# Editing a nanobody against 2-isopropylmalate synthase

The target is 2-isopropylmalate synthase from Methanosarcinales.

Target sequence: MGKGSKREQAITLKEVSVMTGNIITPTAAVKAIIDGEEHIEANTGVGPVDAALGTLESMLGERFKVKIRDFKIAAISGGSDALAEVIIGVEDENGRTVTARAAREDIVMASVEAFVTGINRLISIDR

Starting nanobody, numbered sequentially along the chain: EVQLVESGGGLVQAGGSLRLSCVASGILVRSQVLAWYRQPPGNERDWVATIYRETPSYADSVKGRFTVSRDNAKNTLYLQMNSLEPEDTATYYCWDFQNKIWGQGTLVTVSS

In silico complex, binder last:
Amino acid sequence: MGKGSKREQAITLKEVSVMTGNIITPTAAVKAIIDGEEHIEANTGVGPVDAALGTLESMLGERFKVKIRDFKIAAISGGSDALAEVIIGVEDENGRTVTARAAREDIVMASVEAFVTGINRLISIDR
Amino acid sequence: EVQLVESGGGLVQAGGSLRLSCVASGILVRSQVLAWYRQPPGNERDWVATIYRETPSYADSVKGRFTVSRDNAKNTLYLQMNSLEPEDTATYYCWDFQNKIWGQGTLVTVSS
Repeated sequence: MGKGSKREQAITLKEVSVMTGNIITPTAAVKAIIDGEEHIEANTGVGPVDAALGTLESMLGERFKVKIRDFKIAAISGGSDALAEVIIGVEDENGRTVTARAAREDIVMASVEAFVTGINRLISIDR
Repeated sequence: EVQLVESGGGLVQAGGSLRLSCVASGILVRSQVLAWYRQPPGNERDWVATIYRETPSYADSVKGRFTVSRDNAKNTLYLQMNSLEPEDTATYYCWDFQNKIWGQGTLVTVSS
């Protein structure tokens, strides 16, 4: 199995920013390196996490057709400074599923990191 | 400006059931990642359940007994607690991960 050529198609997350508020439609801007090229997109969502994941789904669109299947959010520790652990099942168009996780104080970042990790694992398996 | 108000706590016999409510204002519950935590007497707050979109997640100690849900029209998060045990005795809190705001809590006491 040639690992070098398959890894070169990996997605690298560079920036995530989220805007939300009582009267502000939740939006997320995402910058990522995909196949060695920089991509920047921004989209709305019903909430901050939804906006961020939806933007990533849009950026991957024709390039990689994936679906979020299992989505769980759990705290690692209690209290006001608890980390959010996001566990995501990512499914490709052939029905293969991988599970990936990330933990951050910022649940948007944990969600995006977990999703990107899952996508990269699917890419690594197929290529 | 964001407020979470819990209710529904009380005294219940072991094996019984309670339904907790968390009414939100200043946010839409459908737009947030919301969770239930509990604080047993003399202990730290422990995570109980989280809901995102339509996907719930549960602590191992409550799986199969507790169900988290929401009613978007009433802007309310619920925790249905069945098969209650004395170890479930705690003050239960609603938490918004995005705004990092706690509710005031509602006390649940489970007696044997």

All structures and binding effects here are computed predictions, not measurements.

## Y to E at position 52, F to S at position 97

This variant is predicted to bind far more weakly than the start. Originally, binder Y52 in CDR2 rests against target V49 and F71, and binder F97 in CDR3 against target I73, A84 and I107. The variant cannot be placed reliably. Polar side chains probably suit these hydrophobic patches poorly, though neither edit is isolated.

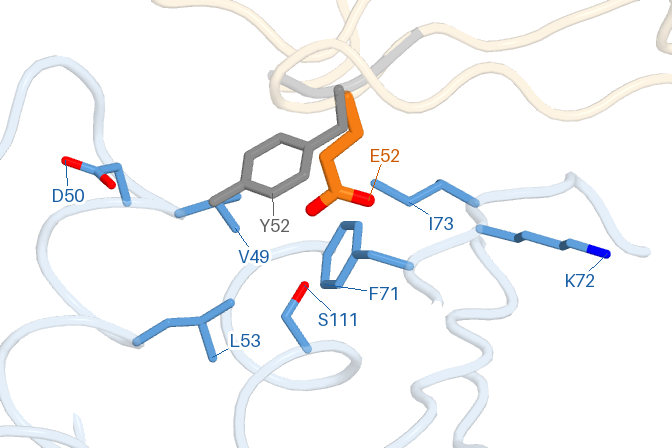
Y to E at position 52, overlaid on the earlier pose near target V49 and F71, with the old side chain gray, the new orange and target residues blue. The close-ups each come from a single predicted structure, whose polar contacts are dashed; the text counts only contacts that most of the models share.

## S to M at position 31, F to V at position 97, K to L at position 100

These edits are computed to be unfavorable. They replace binder S31, which hydrogen-bonds to the target's V46 backbone, shrink F97, and remove a positive charge near target E105. No dependable pose emerges to show which matters.

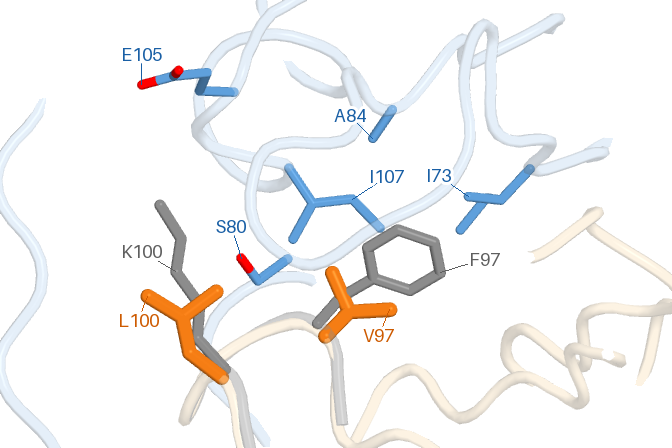
F to V at position 97 and K to L at position 100, overlaid on the earlier pose near target I73, E105 and I107.

## S to R at position 31, T to V at position 50, S to D at position 57

The combination is inferior by the score. In the starting design, binder S31, T50 and S57 meet target V46, I73 and K72, respectively. The variant's placement is uncertain, so contacts cannot explain the decline.

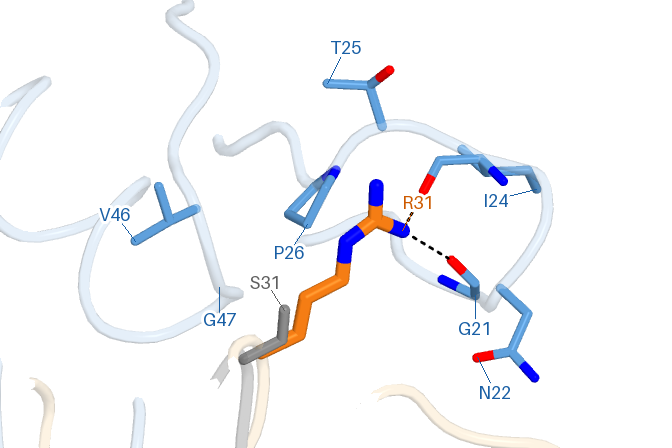
S to R at position 31, near target N22, P26 and V46.

## G to D at position 26, R to P at position 30, F to L at position 97

The modelled interface deteriorates, again without a reliable pose. Binder G26 and R30 only graze target N22 and V46 beforehand, but removing glycine and adding proline could reshape CDR1. Leucine also offers less surface to the hydrophobic patch under binder F97.

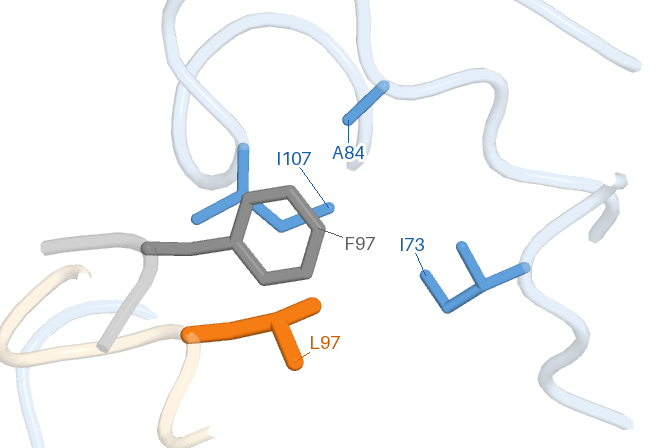
F to L at position 97, near target I73, A84 and I107.

## T to F at position 55

Phenylalanine here is computed to be favorable, and this variant becomes the current lead. Binder T55 in CDR2 has no consistent partner, whereas F55 lies along the target strand at I68, R69, D70 and F71. The newly covered surface apparently outweighs losses elsewhere, including the salt bridge from binder R53 to target D50.

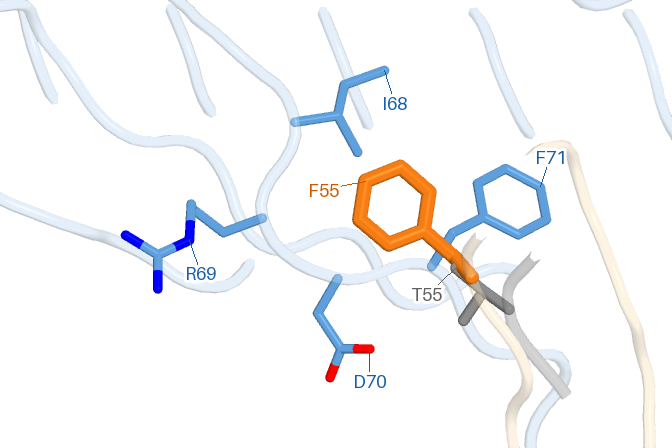
T to F at position 55, beside target I68 through F71.

## W to N at position 95

With asparagine in this CDR3 position, predicted binding is weaker than for the current lead. Binder W95 just brushes target S80, and N95 has no lasting contact. So small a loss explains little; tryptophan may instead support the binder's own loop.

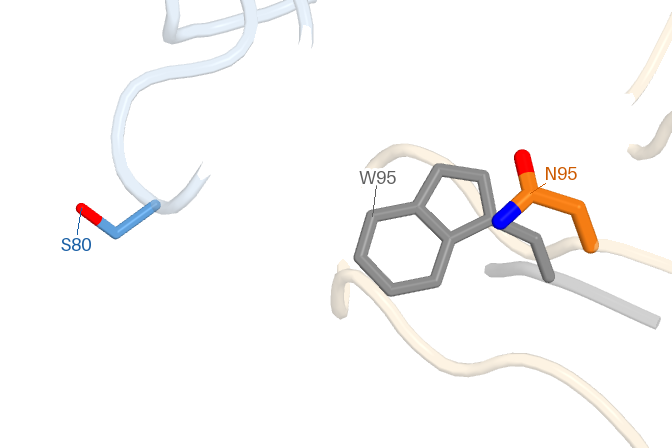
W to N at position 95, near target S80.

## F to T at position 55, F to L at position 97, Q to N at position 98

By the score, this variant is inferior. Binder T55 retains only target R69, L97 loses target A84, and the shorter N98 merely skims target P48. Smaller side chains plausibly fill the interface less well, but the pose also shifts, obscuring each edit's share.

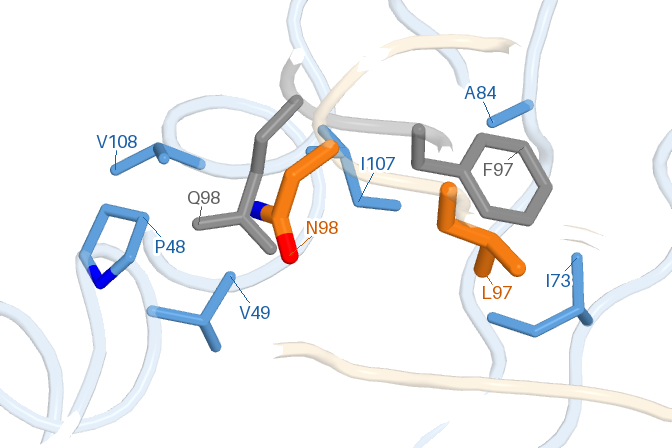
F to L at position 97 and Q to N at position 98, near target P48, A84 and I107.

## V to A at position 33, K to L at position 100

This pair is computed to be unfavorable. Binder position 33 in CDR1 makes only faint contact before and after. The clearer change is in CDR3, where K100 hydrogen-bonds to the target's E105 backbone and L100 finds no steady partner. Losing that bond may contribute.

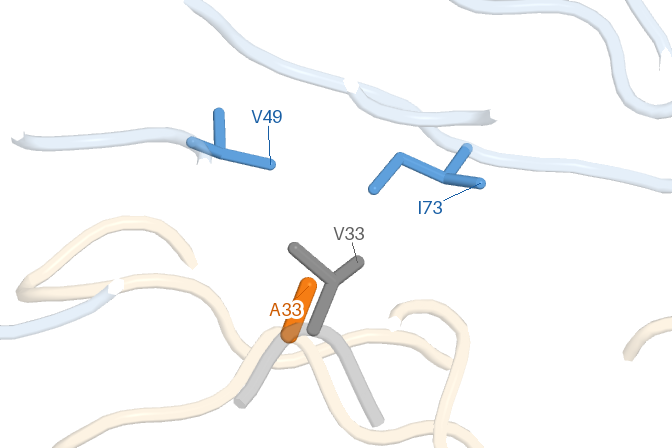
V to A at position 33, near target V49 and I73.

## Y to F at position 52

Removing this hydroxyl leaves predicted binding about the same, and the current lead keeps Y52. Binder F52 preserves the contacts with target V49 and F71 and adds D50 and L53, while binder R53 gains salt bridges to target D50 and E57. In this setting, the ring seems sufficient.

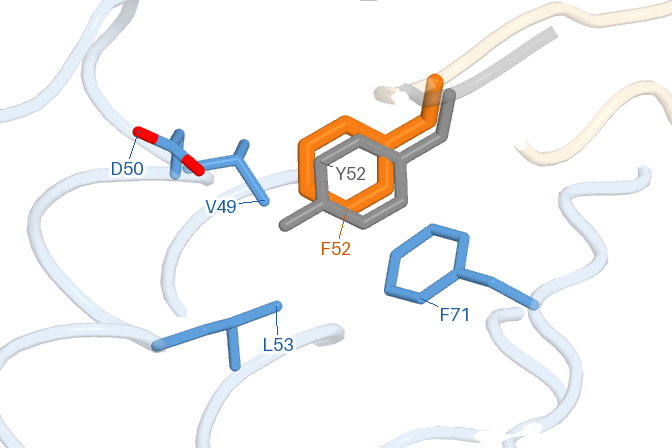
Y to F at position 52, among target V49, D50, L53 and F71.

## S to Q at position 57

Glutamine in this CDR2 position is computed to be roughly neutral and is not kept. Both side chains lie against target K72, while a hydrogen bond moves from the target's F71 backbone to that of I73. This looks like an even trade.

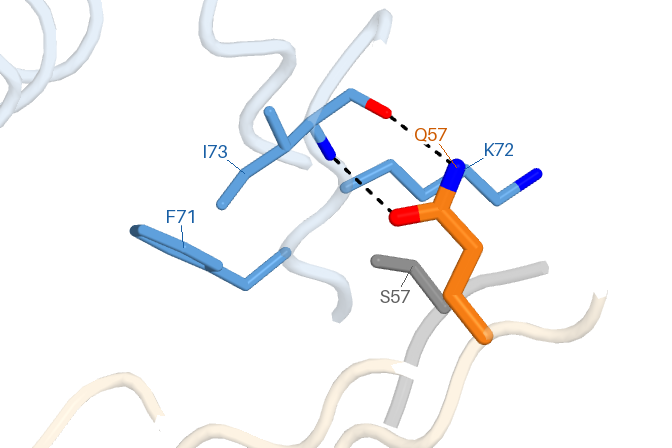
S to Q at position 57, beside target F71, K72 and I73.

## S to A at position 31, Q to Y at position 32, F to W at position 97

The modelled interface improves, and all three edits join F55 in the current lead. In CDR1, A31 exchanges a hydrogen bond for nonpolar contact with target V46, and Y32 reaches target P48, where Q32 had no stable contact. Binder W97 keeps target A84 and I107 and trades I73 for A75 and L83. Broad rings suit proline and aliphatic surfaces, but the gain belongs to the edits as a group.

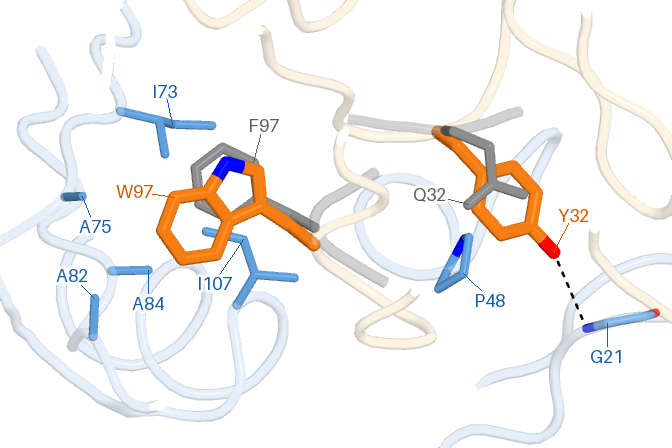
F to W at position 97 and Q to Y at position 32, near target P48, A75, A84 and I107.

## S to D at position 57

The aspartate variant is comparable by the score, so S57 stays. Binder D57 still touches target K72 but loses the hydrogen bond that serine now makes to the target's I73 backbone. A negative charge beside that lysine brings no evident net benefit.

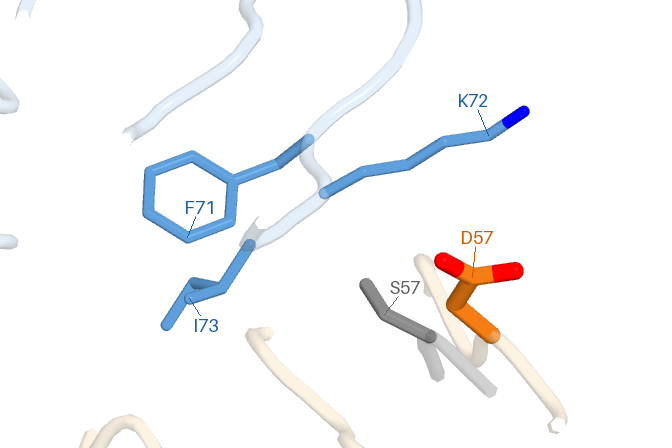
S to D at position 57, beside target F71, K72 and I73.

## W to I at position 97

With isoleucine here, the modelled interface deteriorates sharply. Binder W97 spans target A75, L83, A84 and I107, while I97 reaches only I107. Binder K100 also loses its bond to target E105. Hydrophobicity alone appears insufficient: this patch seems to need a wide side chain, consistent with the earlier variants carrying serine, valine or leucine.

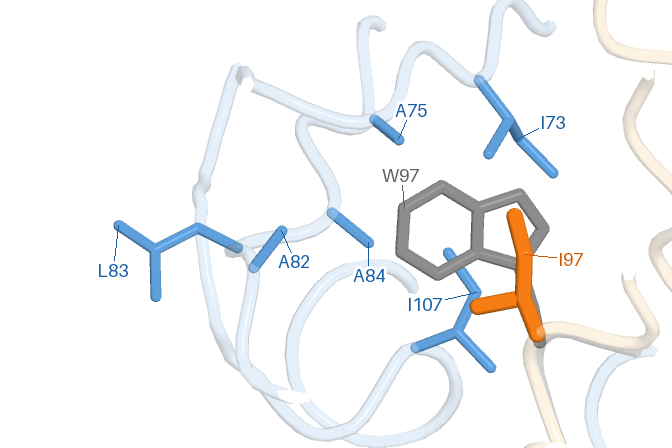
W to I at position 97, near target A75, L83, A84 and I107.

## F to Y at position 55, S to T at position 57

This variant is predicted to bind far more tightly and becomes the current lead. Binder Y55 covers less of the strand than F55, retaining target D70 and F71. Binder T57 keeps serine's contact with target K72 and its bond to the I73 backbone, and now also nestles against I73. Threonine's extra methyl group plausibly adds packing without sacrificing the hydroxyl.

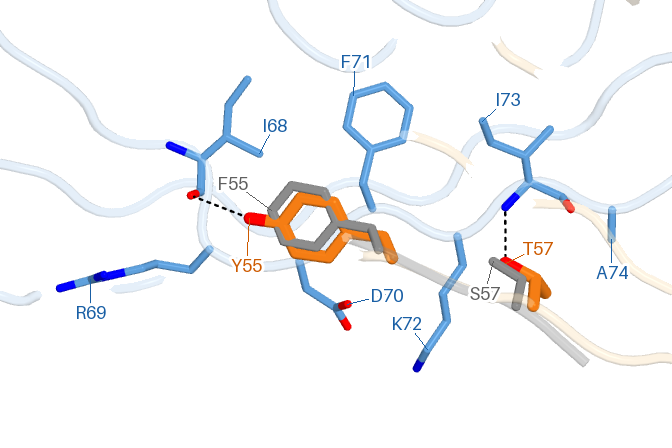
F to Y at position 55 and S to T at position 57, along target I68 through A74.

## T to S at position 57

Restoring serine is computed to be strongly unfavorable. The hydrogen bond to target I73 survives, but the packing against it disappears, as does a bond from binder E1 to target N22. Because binder Y55 remains, this reversal isolates T57 as an important contributor.

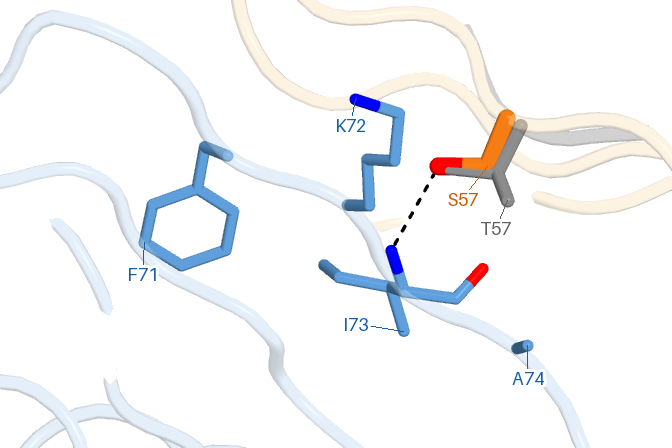
T to S at position 57, beside target K72 and I73.

## Y to F at position 52, with Y55 and T57 present

Phenylalanine is now far inferior by the score. In the current lead, binder Y52 hydrogen-bonds to target D50. Binder F52 keeps target V49, F71 and I73 but cannot make that bond. The bond was absent when this edit was neutral, suggesting that a hydroxyl's value depends on whether the surrounding design gives it a partner.

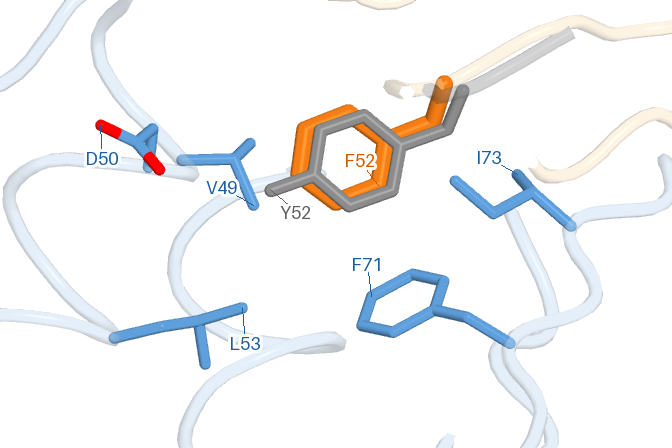
Y to F at position 52, among target V49, D50, F71 and I73.

## Y to F at position 52, Y to F at position 55

Without both hydroxyls, the nanobody is predicted to bind far more weakly, and the current lead stands. Binder F52 again loses target D50, while F55 regains target I68 and R69 without rescuing the variant. Since the edit at 52 is very costly alone, the hydroxyl's value at 55 remains unresolved.

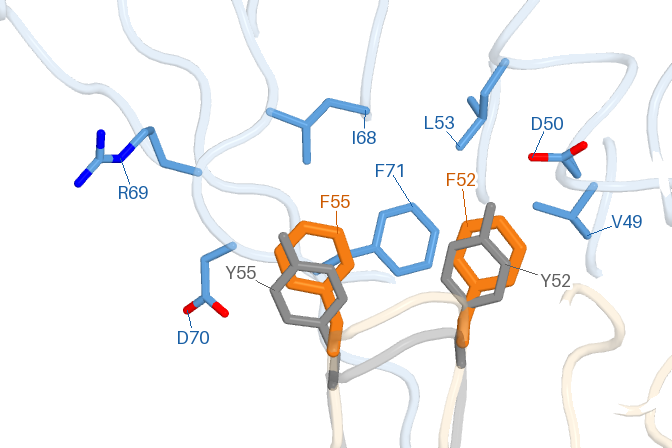
Y to F at positions 52 and 55, near target D50 and I68 through F71.

## The resulting design and what the target favors

The best design carries A31, Y32, Y55, T57 and W97. It is far superior to the start by the score, with a confidently predicted interface.

Final sequence: EVQLVESGGGLVQAGGSLRLSCVASGILVRAYVLAWYRQPPGNERDWVATIYREYPTYADSVKGRFTVSRDNAKNTLYLQMNSLEPEDTATYYCWDWQNKIWGQGTLVTVSS

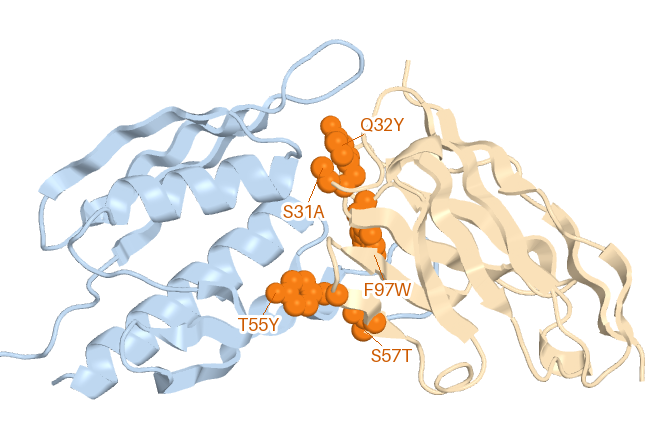
The final complex, with the target pale blue, the binder pale orange and side chains that differ from the start as orange spheres.

The predictions favor aromatic coverage of the target's hydrophobic patches, combined with well-placed hydrogen bonds. The clearest preferences are at three binder positions: a broad ring at 97 over target A75, A84 and I107; threonine at 57, both bonding to and packing against target I73; and tyrosine at 52, covering target V49 and F71 while bonding to D50.

An aromatic residue at binder position 55, beside target D70 and F71, is also favored. Support for binder A31, Y32 and K100, facing target V46, P48 and E105, comes only from combined edits.

The predictions argue against smaller, nonaromatic side chains at binder position 97, removing the Y52 hydroxyl once it has a partner, and assuming that a residue with little contact, such as binder W95, is free to change.